Binder design against a Chryseobacterium M23 peptidase

We start with a 93-residue minibinder that lays its first helix across the strands of a family M23 peptidase from Chryseobacterium, with loops reaching out around it. The structures and binding effects here may be plausible, but all are computed and none is measured.

The target: MMKYKLFIIAATIWSGCYSQKKLPMKDCSCYFNIDSLSQRPYYSPNYSLTINSDKPEIMSLSKGVVSKIINSNGVLSVIIRSDNLFYIYSDISVFSKKIKANKNVSKGDVIGKGIKSQNIYSSQLQIYKGSNIISDTNKYVSCEFIKK

The starting binder: NEERVIALKELSVELRADIQMTIRRFAKEKGLKPYGRILPLEGMSEPSVRVLRLSEDEAIVSFYVENEGRVFRAILKTKGDDVLEYVIYPVKQ

The predicted pose of the binder on its target:
């Protein structure tokens, strides 16, 4: 039974733990939405990062607590709070079973699936530090960044 | 009675996210781009809202939002970090 299967499982777990990168989606690419380039006074850039992947799973970038769930006509968002950082994952088609208000998540947990369009899965990410949105959100993910 | 004007960033991130989704829903219903921007109220230098406390955890939150050059007034009823009800309508110049 064992030694081989347990060894493989153990090795997989160790590799996952040691090599767990800031991957919100497997083999992802990302870019900032254009709306952040408004020229009007009082505009505050939203710095929403679009993340694309061949795979549907969205993974938590952090351990934390689910502090808010939003359902807008079947398009889902979740906020996972980690200390003074708020990770807002949006454009989620379906949550994993463990995503409920006030539940803990671990880094790397699958939180849901992106929205599929033409064989690509997409999701959105915003990060707040305290009350302020972070402008360098792309540096929090190990996606291929596409500058537009 | 307990009406205050505060900067938008003084609201919790959770409530701001729910407000953003409310504005996005309204914009979609009107055939506008799916986002708008909250304007400063008079005397403010940054996006701001008017908050009228109804109870310890319920409030009326009102503000103006601009979308594609059009201005709308939004009046929301909130409980904690949730938007319970809203009405958004265009403002005459």
């Amino acid at each position: 039974m064992m030694k081989y299967k347990l060894f493989i499982i153990a090795a997989t777990i160790w590799s996952g733990c040691y090599s767990q990168k800031k991957l919100p989606m497997k083999d992802c690419s990302c870019y900032f939405n254009i709306d952040s380039l408004s020229q009007r006074p009082y505009y505050s850039p939203n710095y929403s990062l679009t993340i694309n992947s061949d795979k549907p799973e969205i993974m938590s970038l952090s351990k934390g607590v689910v502090s808010k769930i939003i359902n807008s006509n079947g398009v889902l968002s979740v906020i996972i709070r980690s200390d003074n950082l708020f990770y807002i994952y949006s454009d989620i088609s379906v949550f994993s079973k463990k995503i409920k208000a006030n539940k803990n998540v671990s880094k790397g947990d699958v939180i849901g699936k992106g929205i599929k369009s033409q064989n690509i899965y997409s999701s959105q990410l915003q990060i707040y530090k305290g009350s302020n949105i972070i402008s360098d959100t792309n540096k929090y993910v190990s996606c291929e960044f596409i500058k537009k | 009675n307990e009406e205050r004007v505060i900067a938008l960033k003084e609201l919790s991130v959770e409530l701001r996210a729910d407000i953003q989704m409310t504005i996005r829903r309204f914009a979609k219903e009107k055939g506008l781009k799916p986002y708008g921007r909250i304007l400063p109220l008079e005397g403010m230098s940054e996006p701001s809202v008017r908050v009228l406390r109804l109870s310890e955890d319920e409030a009326i939150v009102s503000f103006y939002v601009e979308n594609e050059g059009r201005v709308f007034r939004a009046i929301l009823k909130t409980k904690g970090d949730d938007v319970l009800e809203y009405v958004i309508y265009p403002v005459k110049q």

Along that helix, Val13, Arg16 and Met21 rest against the target, while Glu14, Asp18 and Arg24 make polar contacts. Elsewhere, binder Tyr35, Arg37 and Glu66 meet the target stretch from Asp35 to Tyr43. Each variant is built on the best design so far, which we call the incumbent.

We begin in the helix with p.Arg16Gln and p.Gln20Glu. Arg16 lies against target Tyr128 and hydrogen-bonds to Ser131, while Gln20 has no lasting partner. So, this variant versus the incumbent: they are predicted to bind about the same, and the incumbent stays. Gln16 only grazes those partners, but Glu20 hydrogen-bonds to target Asn46 and Gln126, so a gain may offset a loss.

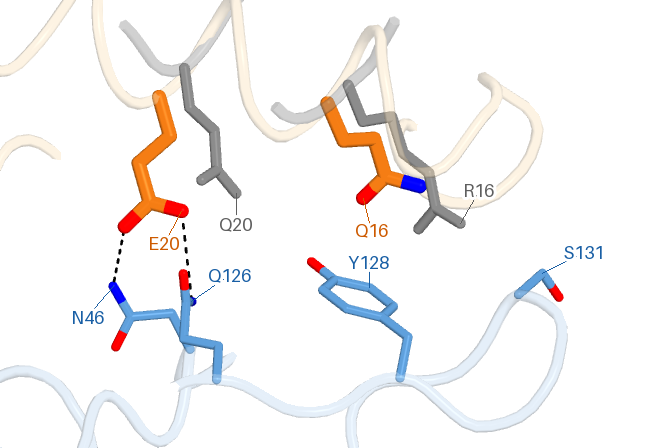
The changes p.Arg16Gln and p.Gln20Glu, with old side chains gray, new ones orange, and target Asn46, Gln126, Tyr128 and Ser131 blue. In every panel, a dashed line is a polar contact in that particular model; the text goes by what most predictions agree on, which may be fewer bonds.

Next come p.Ala17Met and p.Arg24Tyr. Ala17 scarcely reaches target Ile70 and Ile79, and Arg24 forms a salt bridge with target Asp91. The computed interface is about equal to the incumbent's, so neither change is kept. Met17 settles against target Ile79 and Ile88, while Tyr24 just brushes target Ser72. Added hydrophobic contact may pay for the lost bridge.

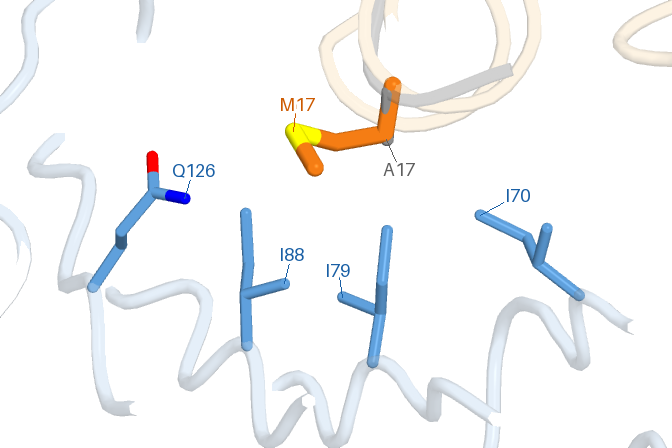
The change p.Ala17Met beside target Ile70, Ile79, Ile88 and Gln126.

Now p.Ala17Val enlarges the same alanine, and p.Asp81Ala alters a loop residue whose backbone hydrogen-bonds to target Lys68. The predicted verdict is reduced binding. Val17 reaches target Ile79 and Ile88, but Ala81 loses contact and the binder shifts. Perhaps the aspartate helps hold its loop in place.

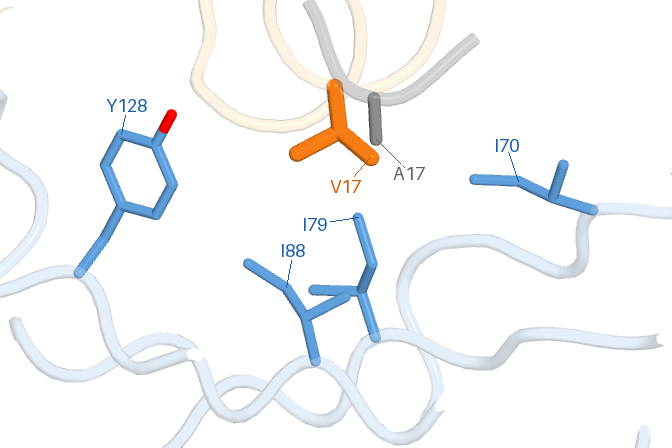
The change p.Ala17Val beside target Ile70, Ile79, Ile88 and Tyr128.

Take p.Glu14Ser with p.Arg37Leu. Glu14 hydrogen-bonds to target Ser67 and touches Lys68 and Phe86, while Arg37 lies against target Arg40 and Tyr43. Against the incumbent, this variant is predicted to bind more weakly. Ser14 makes a backbone hydrogen bond to target Lys68, and Leu37 retains only target Tyr43. Removing a like-charge pairing apparently cannot make up for the lost contacts.

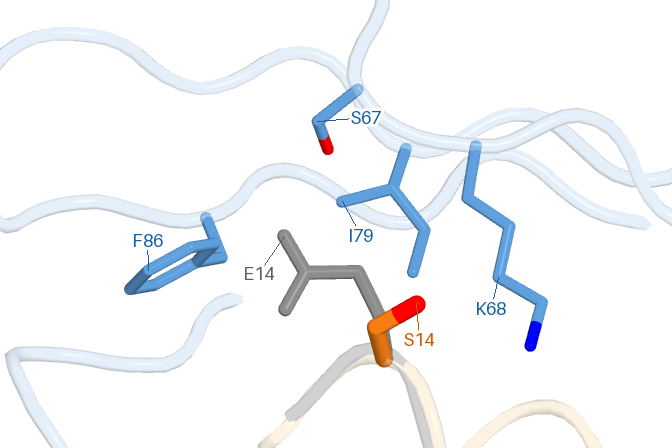
The change p.Glu14Ser near target Ser67, Lys68, Ile79 and Phe86.

In the binder's loop, p.Tyr35Asn and p.Arg37Lys replace a tyrosine touching target Asp35 and the arginine beside target Arg40. The modelled interface is likely worse than the incumbent's. Asn35 hydrogen-bonds to target Asp35, and Lys37 still meets target Arg40 and Tyr43, so the contacts do not readily explain the decline.

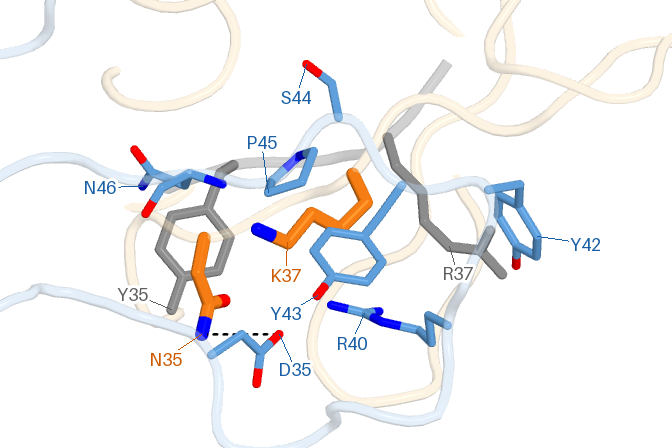
The changes p.Tyr35Asn and p.Arg37Lys near target Asp35, Arg40 and Tyr43.

With p.Glu14Gln and p.Asp82Ser, two acids become neutral. Both touch target Lys68, Asp82 through a salt bridge from a binder strand. The predicted verdict is greatly reduced binding. No reliable placement emerges, possibly because that lysine needs negative charge around it.

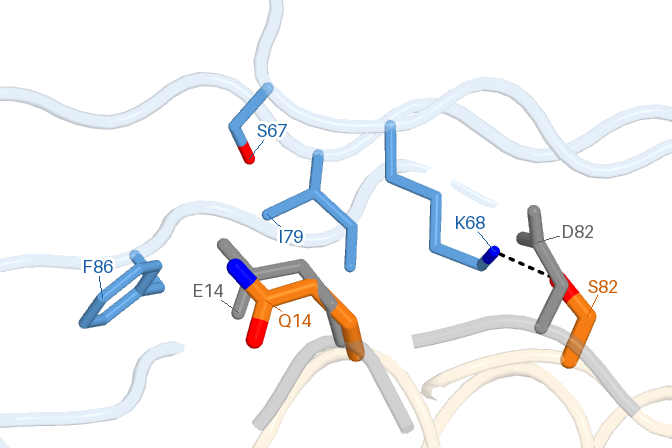
The changes p.Glu14Gln and p.Asp82Ser near target Ser67, Lys68 and Phe86.

Consider p.Met21Leu and p.Tyr35Phe. Met21 rests on target Ile70, and Tyr35 on target Asp35. Compared with the incumbent, the variant is expected to bind far more weakly. Its position is too uncertain to read contacts from. Methionine's flexibility or tyrosine's hydroxyl may matter, but we cannot separate them.

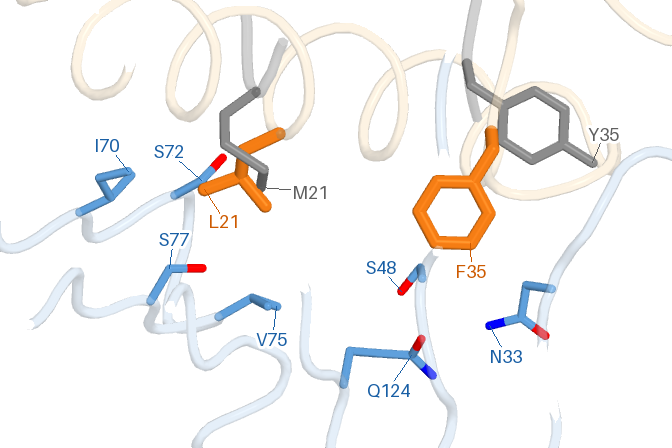
The changes p.Met21Leu and p.Tyr35Phe among target Asn33, Ile70, Ser72 and Gln124.

The same p.Tyr35Phe now accompanies p.Arg16Tyr, which replaces the arginine at target Tyr128 and Ser131. The computed interface is likely far worse than the incumbent's. Again there is no dependable arrangement. Suspicion falls on the shared phenylalanine, though it is never tested alone.

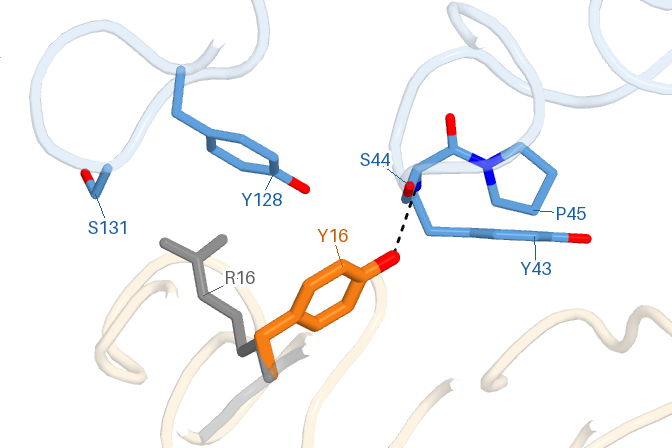
The change p.Arg16Tyr with target Tyr43, Tyr128 and Ser131.

Then we have p.Arg37Tyr, at the contact with target Arg40 and Tyr43, and p.Asp82Glu, lengthening the acid paired with target Lys68. The verdict is sharply reduced predicted binding. Without a trustworthy pose, we can only guess that the rigid ring or the longer acid fits poorly.

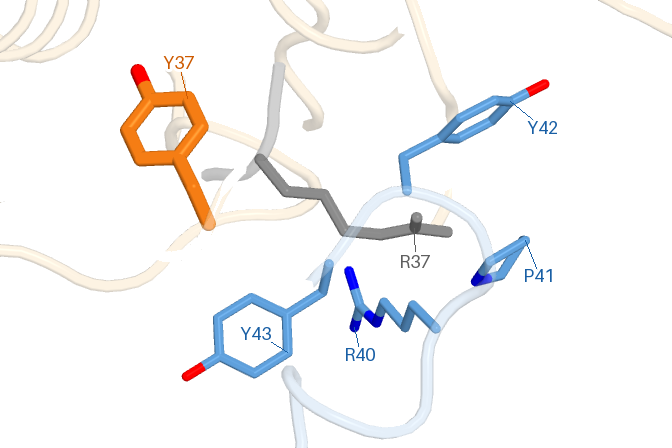
The change p.Arg37Tyr beside target Arg40, Pro41, Tyr42 and Tyr43.

Here p.Ala17Asp alters the alanine near the target's isoleucines, and p.Arg37Trp the arginine on target Arg40 and Tyr43. So, variant versus incumbent: the variant is predicted to bind much more weakly. It finds no convincing position. Burying a charge among isoleucines would be costly, and tryptophan may be too bulky.

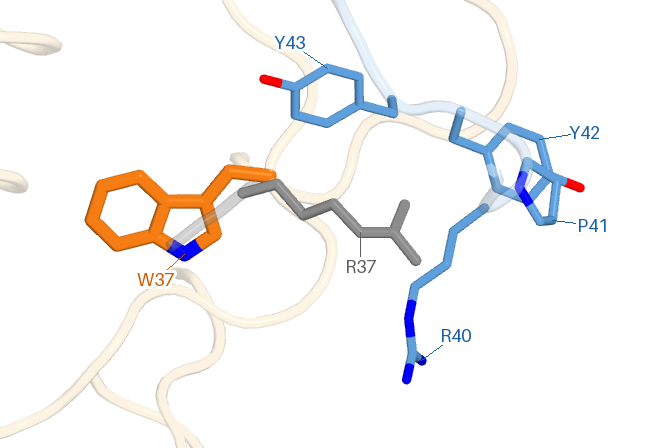
The change p.Arg37Trp, laid onto the incumbent's pose, with target Arg40, Tyr42 and Tyr43.

The pair p.Glu14Ile and p.Tyr35Trp replaces the glutamate bonded to target Ser67 and the tyrosine against target Asp35. The modelled interface is likely much poorer than the incumbent's. The placement is unresolved, but isoleucine's side chain cannot hydrogen-bond, and the larger ring may crowd the loop.

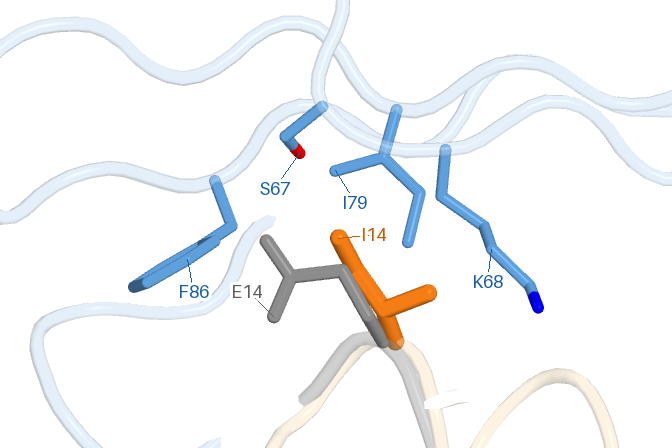
The change p.Glu14Ile, laid onto the incumbent's pose, with target Ser67, Lys68 and Phe86.

Now take p.Val13Thr and p.Asp18Ser. Val13 sits against target Phe86 and Tyr128, and Asp18 bridges to target Lys68. The computed verdict is a large loss of binding. No clear pose results. A hydroxyl may suit that aromatic patch poorly, and serine gives up the charge pairing.

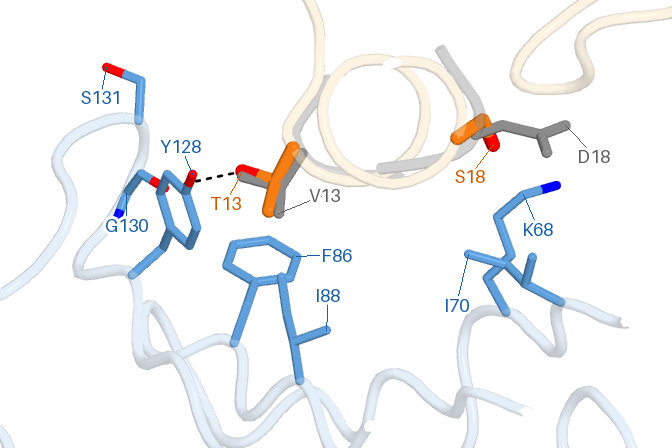
The changes p.Val13Thr and p.Asp18Ser near target Lys68, Phe86 and Tyr128.

Next are p.Lys28Arg, at a helix position with no regular partner, and p.Arg37His, again beside target Arg40 and Tyr43. Against the incumbent, this variant is predicted to bind more tightly, and both changes carry forward. Arg28 forms a salt bridge with target Asp91, while His37 hydrogen-bonds to target Asp35 and still touches Tyr43. The new bonds and relief from like-charge repulsion could each contribute.

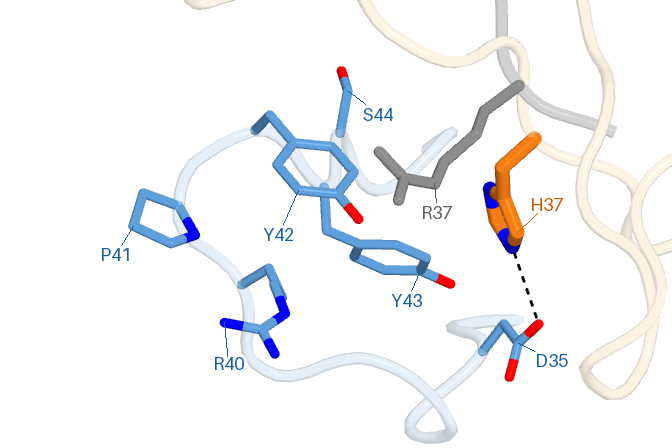
The change p.Arg37His beside target Asp35, Arg40 and Tyr43.

On that background come p.Asp18Phe and p.His37Val. Asp18 now touches target Ile70 as well as bridging to Lys68, and His37 holds target Asp35 and Tyr43. The predicted interface is likely far worse than the incumbent's. Phe18 keeps only target Ile70, Val37 meets target Leu37 and Tyr43, and binder Glu14 lets go of target Ser67. Greasy contacts seem a poor substitute for these polar ones.

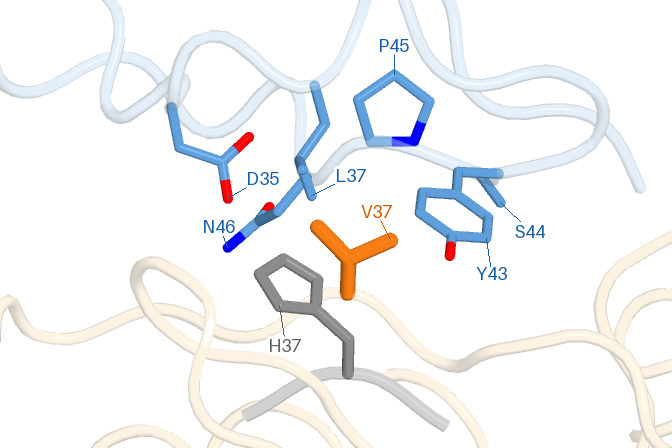
The change p.His37Val beside target Asp35, Leu37 and Tyr43.

Now p.Gln20Glu returns, with p.Lys33Asn. In the incumbent, Gln20 hydrogen-bonds to target Gln126, and loop residue Lys33 has no stable contact. The predicted verdict is improved binding, and this becomes the incumbent. Glu20 keeps that bond, and binder Asn33 gains one to target Asp35. The added loop contact may help, although the glutamate could share the credit.

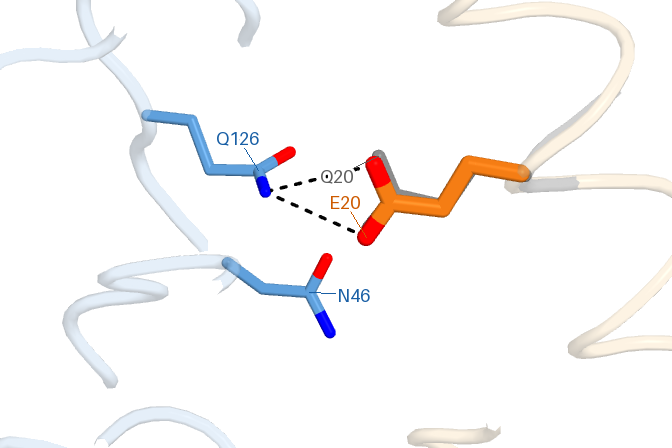
The change p.Gln20Glu with target Asn46 and Gln126.

Consider p.Arg24Ile and p.Glu66Arg. Arg24 currently hydrogen-bonds to target Ser90, while Glu66, on a strand, bridges to target Arg40 and hydrogen-bonds to Tyr43. Relative to the incumbent, the variant is expected to bind far more weakly. Neither new residue holds on to the target. Isoleucine lacks a polar tip, and the reversed charge probably repels target Arg40.

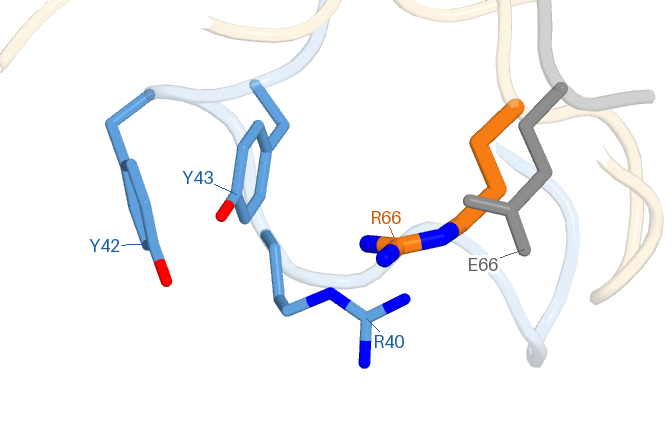
The change p.Glu66Arg with target Arg40, Tyr42 and Tyr43.

Then come p.Ala17Gln and p.Pro47Thr. Ala17 by now touches target Ile79, and loop residue Pro47 rests on target Ser44. The computed interface is likely better than the incumbent's, and both changes are kept. Gln17 spans target Ile70, Ile79 and Ile88 and hydrogen-bonds to Ser77, whereas Thr47 makes only faint contact. Binder Met21 gains target Ser72, Val75 and Ser77, although binder Asp18 loses its salt bridge and Glu20 its hydrogen bond. Glutamine plausibly fills a hydrophobic gap while satisfying its polar edge.

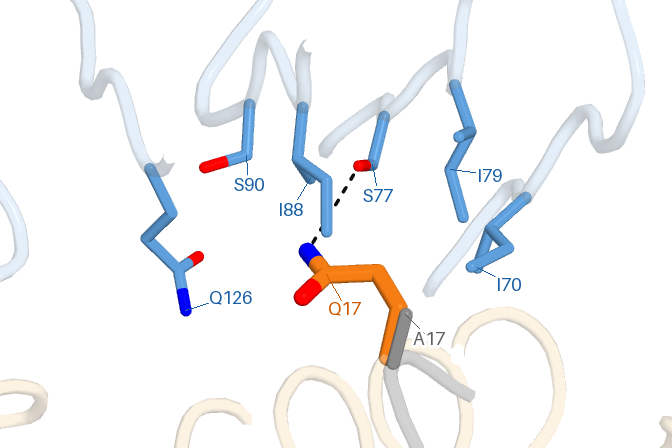
The change p.Ala17Gln among target Ile70, Ser77, Ile79 and Ile88.

With p.Arg16Gln and p.Gln17Ala, we replace the arginine at target Tyr128 and Ser131 and withdraw that glutamine from the isoleucines. The predicted verdict is reduced binding. Both new residues merely skim the target, and binder Met21 loses its recent contacts. This supports a role for Gln17, without isolating it from Arg16.

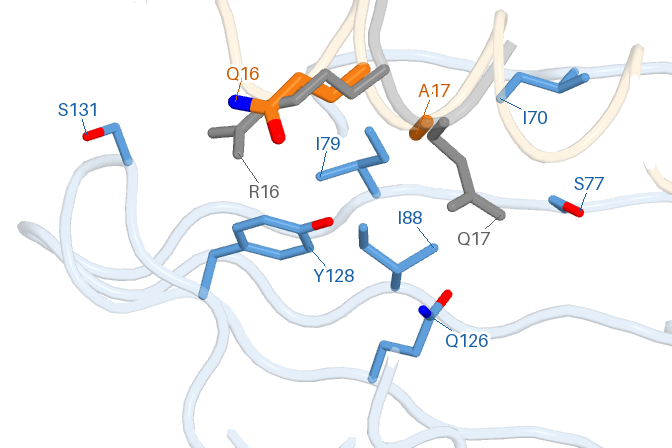
The changes p.Arg16Gln and p.Gln17Ala near target Ser77, Ile79, Tyr128 and Ser131.

The best design overall therefore carries p.Ala17Gln, p.Gln20Glu, p.Lys28Arg, p.Lys33Asn, p.Arg37His and p.Pro47Thr. It is predicted to bind far better than the start, with a confidently modelled interface.

Its sequence: NEERVIALKELSVELRQDIEMTIRRFAREKGLNPYGHILPLEGMSETSVRVLRLSEDEAIVSFYVENEGRVFRAILKTKGDDVLEYVIYPVKQ

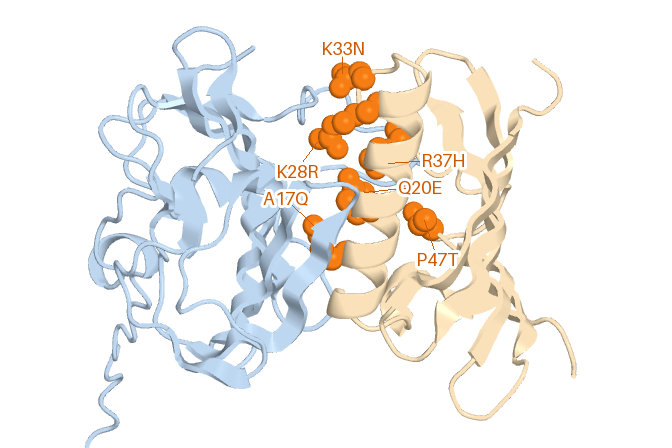
The final complex, with the target pale blue, the binder pale orange, and side chains that differ from the start as orange spheres.

What does this target want? The predictions favor an interface carried by the binder's first helix. They favor nonpolar Val13 against target Phe86 and Tyr128, long Arg16 reaching target Ser131, and flexible Gln17 and Met21 covering the patch around target Ile70 and Ser77. On one side, they favor acids at binder positions 14, 18, 81 and 82 around target Lys68. On the other, they favor binder Arg24, Arg28 and Tyr35, all of which end up bonding to target Asp91.

Because the changes come in pairs, the warnings are inferences. The predictions argue against removing those acids, reversing the charge of binder Glu66, replacing binder Tyr35, putting an acid at position 17, or putting a large aromatic ring at 37. They favor filling the space over the target's isoleucines while keeping complementary charges on either side.